Q: What surface does this nanobody cover on its target, a Nudix hydrolase domain-containing protein from Bacillales?

Target: MKKHRIRPTALILRDRHVLLIEYEENGEQHYNLPGGGLKKGETLIEGLVRELREEANVQAEVGPIAFIYEFHPLHQSGDYSPDERPSLHIVFACTLPEEQVPELPLNPDPMQVGVRWVPLHELGSLVLYPNIADYILKFADNPTVLPLIEDKYLQSYERRS

Starting nanobody: QVQLVESGGGLVQAGGSLRLSCAASGITINFAAMAWYRQDPGKQRALVARISFSGSTKYDDSVKGRFTISRDNAKNTVHLQMNSLKPEDTAVYYCNADLPFAGRSYWGQGTQVTVSS

Predicted complex (target, then binder):
Amino acid sequence: MKKHRIRPTALILRDRHVLLIEYEENGEQHYNLPGGGLKKGETLIEGLVRELREEANVQAEVGPIAFIYEFHPLHQSGDYSPDERPSLHIVFACTLPEEQVPELPLNPDPMQVGVRWVPLHELGSLVLYPNIADYILKFADNPTVLPLIEDKYLQSYERRS
Amino acid sequence: QVQLVESGGGLVQAGGSLRLSCAASGITINFAAMAWYRQDPGKQRALVARISFSGSTKYDDSVKGRFTISRDNAKNTVHLQMNSLKPEDTAVYYCNADLPFAGRSYWGQGTQVTVSS
């Protein structure tokens, strides 16, 4: 099994909205928090700053870690292959200065179709990967470091049998 | 329900000291910027002292060296130590919690500080 991929990730909240990256594949939409895999030679903050520029065309002020999410293919709630690479998402709470307006970058990844402020009350109606809407709401209601979030305890979008 | 409750105000002679306390409930202050503001009759609230969630402090020039803001995250409280008080320090003092990572801000009810000459 490969070692965990490290994924610096941003949690950006404003006016009971969260900033999400919108993807569309085969007519199906899904969402992620901004972020992505750490590149060789980068610190976590450098990788996060790069991902925010690449996905949302913003420069954020990076704050404390809100939570860490672990995906492990042998300890998951879904049906990913046992050969899937495990990952750690290190989720930093961030703020955007008023002049930083999120927008789709000029050269987005092929499946990225948007960058959206999503109302928190609508999170339960979206396909968000990982399925951490409840933890986003918990942090928004009382900002503090949350316990480690393991995929095996998350509700799957597919029934697990 | 979020509440900020100030205490420690009152009447004091010039040159004396007071310690204001602000107890937070309904939130933890760990990721909050905490501040004390003052309000004079007919004026807008003005910043007196601020302490970031990481402990960095900022003071109005008129109180530097006399006032000290501090936080106790374990007790969920913030304090303002007010030394060498002057009559011009007389005002209502308000506790403020700014939660930038949640996009929210909260205010206390205020406590009166009166410094007699």
């Amino acid at each position: 099994m490969k070692k965990h991929r490290i994924r610096p990730t941003a949690l950006i909240l404003r006016d009971r909205h969260v900033l999400l990256i919108e993807y569309e594949e085969n007519g199906e939409q899904h969402y992620n928090l901004p972020g992505g895999g750490l590149k060789k030679g980068e610190t976590l903050i450098e990788g996060l700053v790069r991902e925010l520029r690449e996905e949302a065309n913003v420069q954020a002020e990076v704050g404390p870690i809100a939570f860490i999410y672990e995906f492990h293919p042998l300890h998951q709630s879904g049906d990913y292959s046992p050969d899937e690479r495990p990952s750690l998402h290190i989720v930093f709470a961030c703020t955007l200065p008023e002049e930083q307006v999120p927008e789709l970058p000029l050269n987005p990844d092929p499946m990225q179709v948007g960058v959206r402020w999503v109302p928190l009350h609508e999170l339960g109606s979206l396909v968000l990967y990982p399925n951490i809407a409840d933890y986003i709401l918990k942090f928004a209601d009382n900002p503090t470091v949350l316990p480690l979030i393991e995929d095996k305890y998350l509700q799957s979008y597919e029934r697990r049998s | 329900q979020v509440q900020l409750v100030e205490s420690g105000g009152g009447l004091v002679q010039a040159g004396g000291s007071l310690r204001l306390s602000c107890a937070a409930s309904g939130i933890t202050i760990n990721f909050a910027a905490m501040a004390w503001y003052r309000q004079d009759p007919g004026k807008q609230r003005a910043l007196v002292a601020r302490i970031s969630f990481s402990g960095s402090t900022k003071y109005d020039d008129s109180v530097k060296g006399r006032f000290t803001i501090s936080r106790d995250n374990a007790k969920n409280t913030v304090h303002l130590q007010m030394n060498s008080l002057k009559p011009e320090d007389t005002a209502v003092y308000y506790c403020n919690a700014d939660l930038p990572f949640a996009g929210r801000s909260y205010w206390g009810q205020g406590t009166q500080v009166t410094v007699s000459s």

A: It covers a largely nonpolar patch, made of the target's strand residues around P64 and A93 to T95, and a helix end and loop from F139 to V145. All structures and binding outcomes here are computed, not measured. Numbering runs sequentially along each chain, with no antibody scheme.

Q: True or false: F31→M with R104→F strengthens predicted binding.

A: False; it is essentially unchanged, and the starting nanobody remains the working design. In CDR1, methionine reaches the same target residues as phenylalanine, P64, F139 and P143 to V145, plausibly because both are large and nonpolar. In CDR3, F104 removes a positive charge near the target's R16 but only grazes the surface.

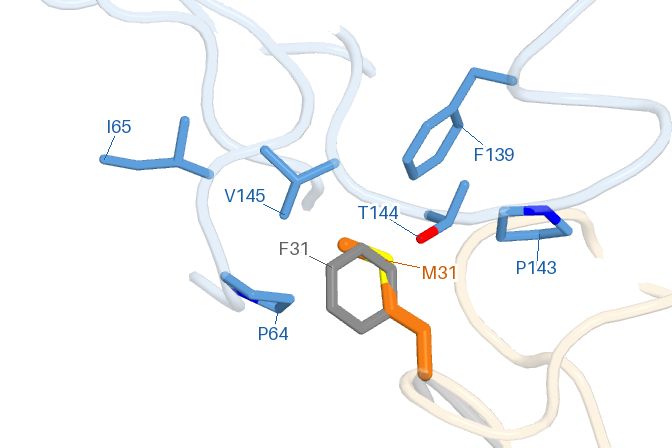
F31→M beside the target's P64, F139 and P143 to V145, with the old side chain gray, the new orange and target residues blue. The close-ups each come from a single predicted structure, whose polar contacts are dashed; the description keeps to bonds found in a majority of the models.

Q: Does I27→V with N30→L improve predicted binding over the working design?

A: Yes, greatly, and this becomes the working design. Both sit in CDR1. N30 has no lasting contact, whereas L30 rests on the target's P64, whose nonpolar ring suits leucine. V27 gives up faint contacts with the target's D141 and N142.

Elsewhere, the binder's F31 gains I65 and A66, T28 trades a backbone hydrogen bond to N142 for packing on T144, and F101 loses G63 and P64. A better-seated CDR1 may explain the gain, though neither substitution is tested alone.

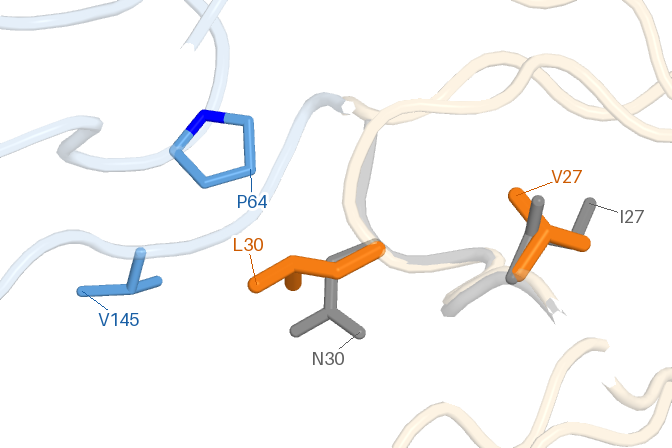
I27→V and N30→L near the target's P64 and V145, with the old binder laid onto the new pose.

Q: How is the design with T28→W and L30→V expected to bind?

A: Much more weakly than the working design, which stays. W28 adds a hydrogen bond to the target's T144, and V30 still touches P64. However, the binder's F31 loses I65, A66 and A93, suggesting that the bulkier tryptophan, the shorter valine or both unsettle CDR1.

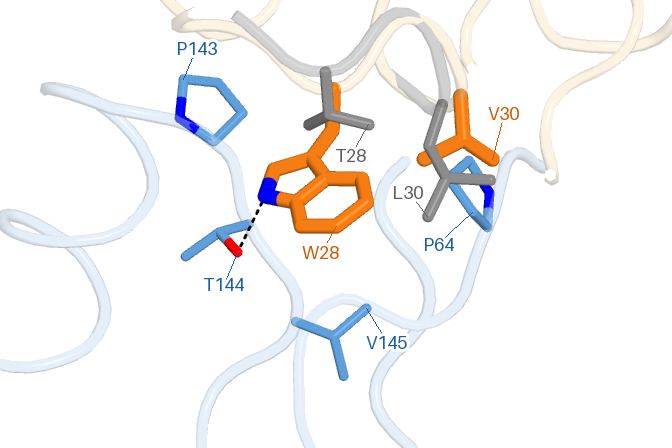
T28→W and L30→V beside the target's P64 and P143 to V145.

Q: Would T28→V with F31→R loosen the modelled grip?

A: Yes, sharply, so both are dropped. No reliable pose emerges, leaving the new contacts unknown. Valine removes a hydroxyl beside the target's T144, while arginine puts a charge where F31 lies among P64, I65, A66 and F139. Burying that charge is a plausible cost.

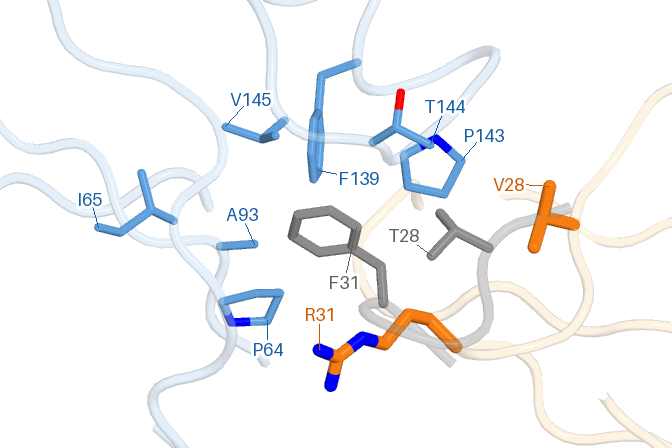
T28→V and F31→R with the target's P64, I65, F139 and P143 to V145.

Q: True or false: S52→T with F101→W strengthens predicted binding.

A: False; it gets much weaker, and neither is kept. In CDR2, T52 loses serine's hydrogen bond to the target's E61, and neighbouring F53 loses E61 too. In CDR3, W101 keeps the target's A93 to T95 and F139 but exchanges L13 for G63 and P64. The lost bond or the larger ring could be responsible.

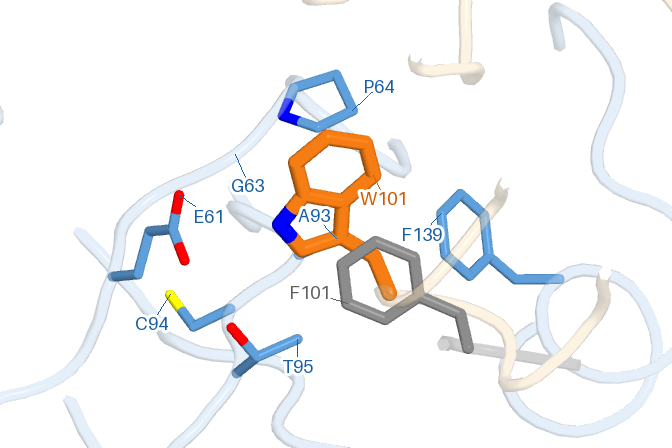
F101→W among the target's G63, P64, A93 to T95 and F139.

Q: Does F31→P with S52→K improve predicted binding?

A: No, it falls steeply, and the working design stands. Lysine might seem a partner for the target's E61, which S52 hydrogen-bonds, but the complex cannot be placed with confidence. Proline removes F31's broadly contacting ring and constrains the backbone, which may disrupt CDR1.

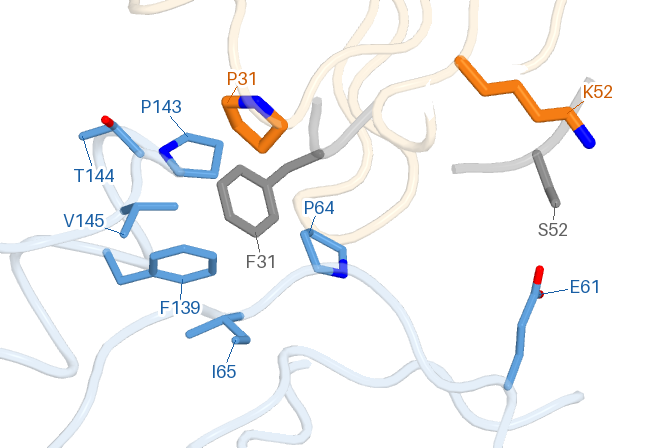
F31→P and S52→K with the target's E61, P64, F139 and P143 to V145.

Q: Describe the predicted binding with T28→D and L99→Q.

A: It is tighter, and both enter the working design. D28 keeps threonine's packing on the target's T144 and adds a hydrogen bond, for which its carboxylate is a good acceptor. In CDR3, Q99 lies against the target's P143 as leucine does. The new bond may help, although the binder's S54 loses one to E61 and glutamine's share is unknown.

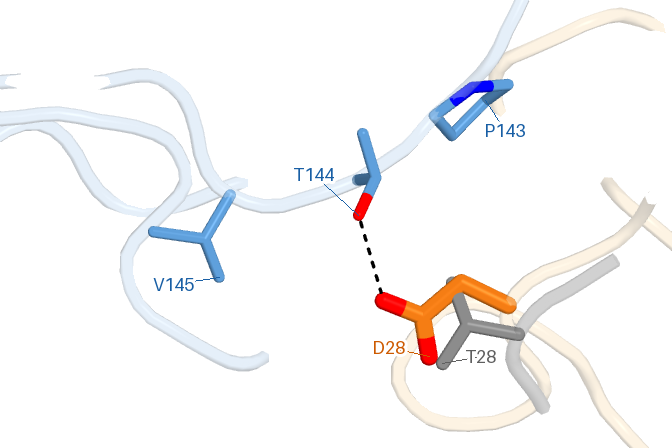
T28→D beside the target's P143, T144 and V145.

Q: Would P100→V with A102→V loosen the modelled grip?

A: No, it tightens, and both are carried forward. The larger V102 reaches the target's A140 as well as P143, a nonpolar pair that suits valine. V100 only brushes the target's T95, where proline packs. The binder's F101 shifts from L13 and F139 toward G63 and P64, and F53 loses T95, so CDR3's repositioning may matter alongside the added packing.

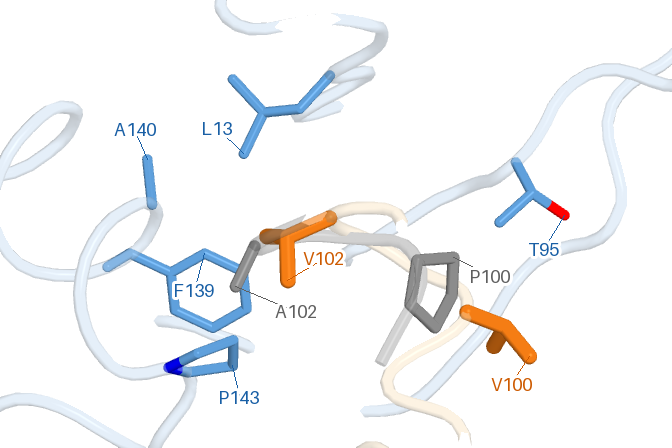
P100→V and A102→V near the target's T95, A140 and P143.

Q: True or false: F53→R with F101→Y strengthens predicted binding.

A: False; it weakens greatly, so the working design is unchanged. F53 in CDR2 lies along the target's E61 to P64, while R53 keeps only P64 and forms no salt bridge with E61. Y101 retains phenylalanine's contacts. Lost packing at 53 is the visible cost, but tyrosine's hydroxyl could also be unwelcome.

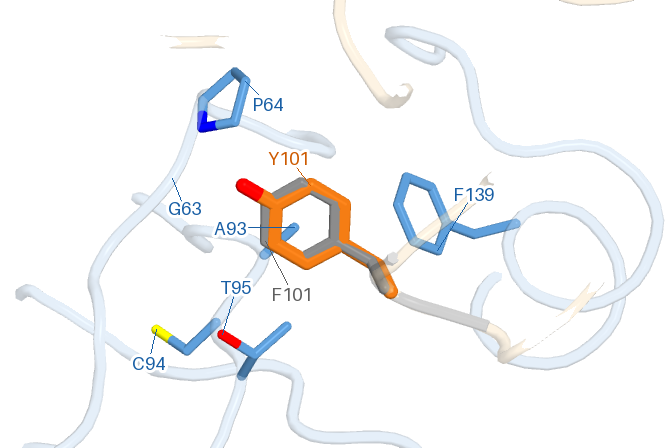
F101→Y against the target's G63, P64 and A93 to T95.

Q: Does F53→L with F101→K improve predicted binding?

A: No, it declines severely, and both are discarded. There is no dependable pose to inspect. Two rings covering the target's E61 to P64 and A93 to T95 disappear together, and charged lysine probably suits that mostly uncharged surface poorly.

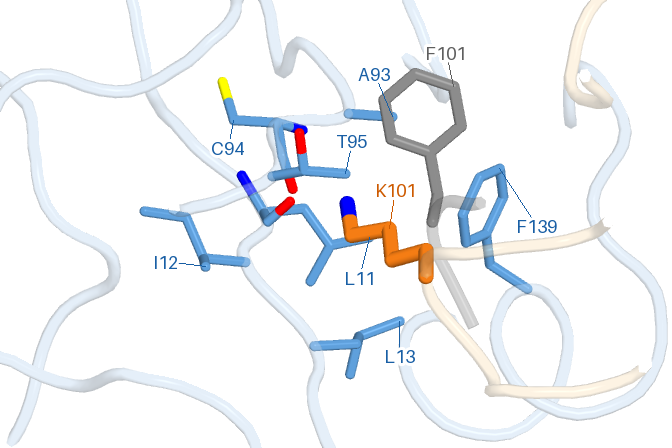
F101→K near the target's L13, A93 to T95 and F139, with the variant laid onto the earlier design's pose.

Q: How is the design with L30→F and F101→W expected to bind?

A: More weakly, so neither is adopted. F30 still meets the target's P64, and W101 adds V62 to phenylalanine's contacts. Yet the binder's D28 loses both its bond and its packing with T144, and F31 loses I65. The larger rings may push CDR1 out of place.

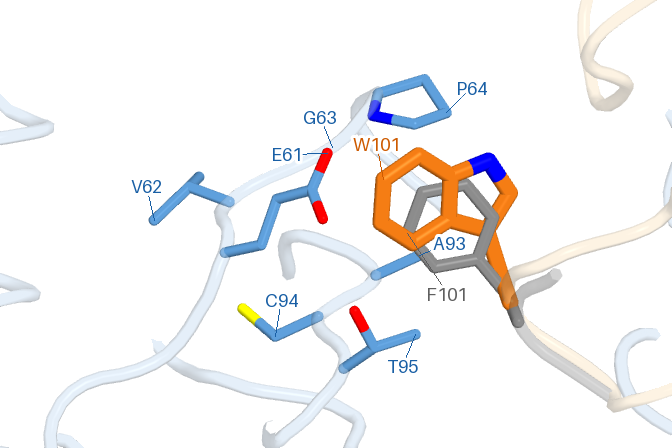
F101→W beside the target's V62 to P64 and A93 to T95.

Q: Would D28→T with V102→A loosen the modelled grip?

A: Yes, and the working design keeps D28 and V102. T28 loses the hydrogen bond to the target's T144, and A102 no longer reaches A140. The binder's S52 and S54 regain bonds to E61, apparently without compensating. Since this restores two starting residues, it suggests that at least one of D28 and V102 contributes.

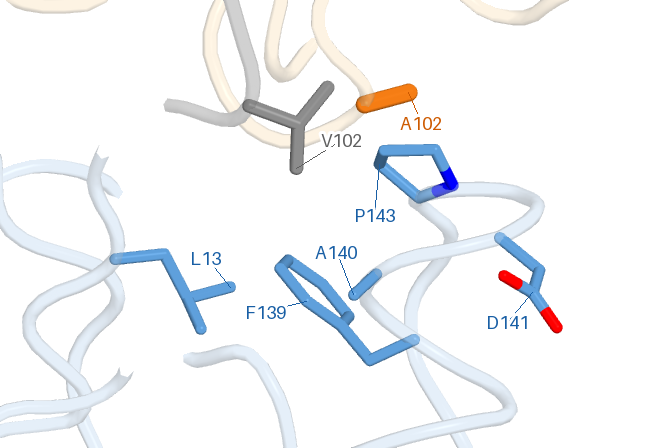
V102→A near the target's A140 and P143.

Q: True or false: V102→S with R104→N strengthens predicted binding.

A: False; it gets far weaker, and both are rejected. Small, polar S102 merely skims the target's A140 and P143, where valine packs. In the working design, R104 hydrogen-bonds to the backbone of the target's A140 and D141 despite the nearby positive R16, whereas the shorter N104 makes no lasting contact. CDR3 seems to lose its hold on the helix end.

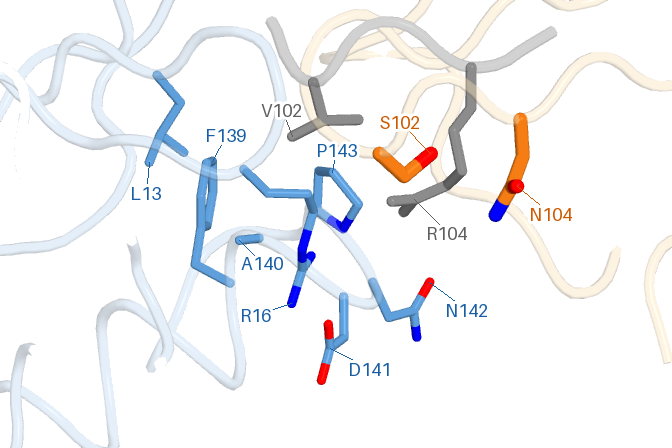
V102→S and R104→N near the target's R16, A140, D141 and P143.

Q: Does F53→N with R104→M improve predicted binding?

A: No, it declines, and the working design stays. N53 leaves the target's E61 to G63 and hardly reaches P64. M104 removes the like-charge pairing with R16, but its side chain cannot donate arginine's hydrogen bonds and finds no stable contact. Either loss could account for the decline.

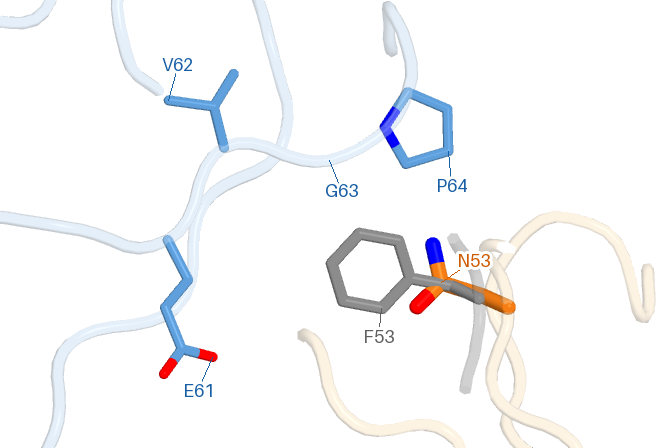
F53→N beside the target's E61 to P64.

Q: Describe the predicted binding with F53→L and F101→G.

A: It is much weaker, and neither is retained. L53 keeps only the target's P64. Without a side chain, G101 leaves G63, P64 and A93 to T95, just brushing L13, R16 and A140. The pose shifts, and the binder's D28 loses its packing on T144 and R104 its bond to A140, suggesting that one or both rings help position the whole nanobody.

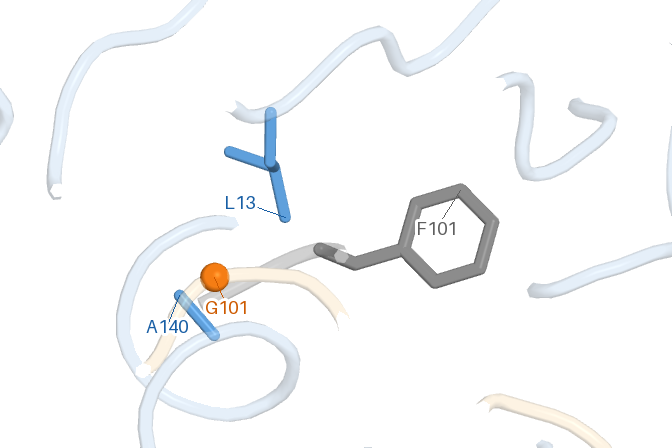
F101→G near the target's L13 and A140, with the old binder laid onto the new pose.

Q: Which design is best overall?

A: The one combining I27→V, T28→D, N30→L, L99→Q, P100→V and A102→V. It is predicted to bind far better than the starting nanobody, with a confidently modelled interface.

Final nanobody: QVQLVESGGGLVQAGGSLRLSCAASGVDILFAAMAWYRQDPGKQRALVARISFSGSTKYDDSVKGRFTISRDNAKNTVHLQMNSLKPEDTAVYYCNADQVFVGRSYWGQGTQVTVSS

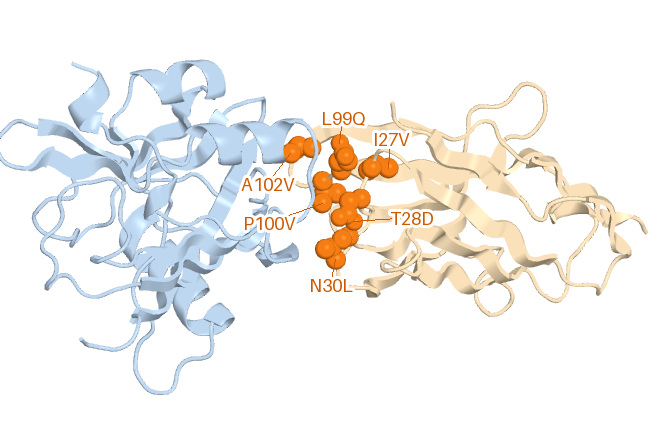
The whole final complex, with the target pale blue, the binder pale orange and side chains that differ from the start as orange spheres.

Q: What does this target want from a binder?

A: The predictions favor a nonpolar core around the target's P64. The binder's F31 spans P64 to A66 and the F139 to V145 stretch, F53 covers E61 to P64, and F101 covers A93 to T95. Phenylalanine suits all three, though methionine appears tolerable at 31.

Around that core, they favor leucine at 30 against P64, valine at 102 against A140 and P143, and aspartate at 28 bonding to T144. In the final pose, arginine at 104 bonds to the helix end, despite R16.

They disfavor designs that put charge into the core, shrink 53 or 101, place proline at 31, or enlarge 28, 30 or 101 with bulkier rings. Because the substitutions come in pairs, each single-position preference remains an inference.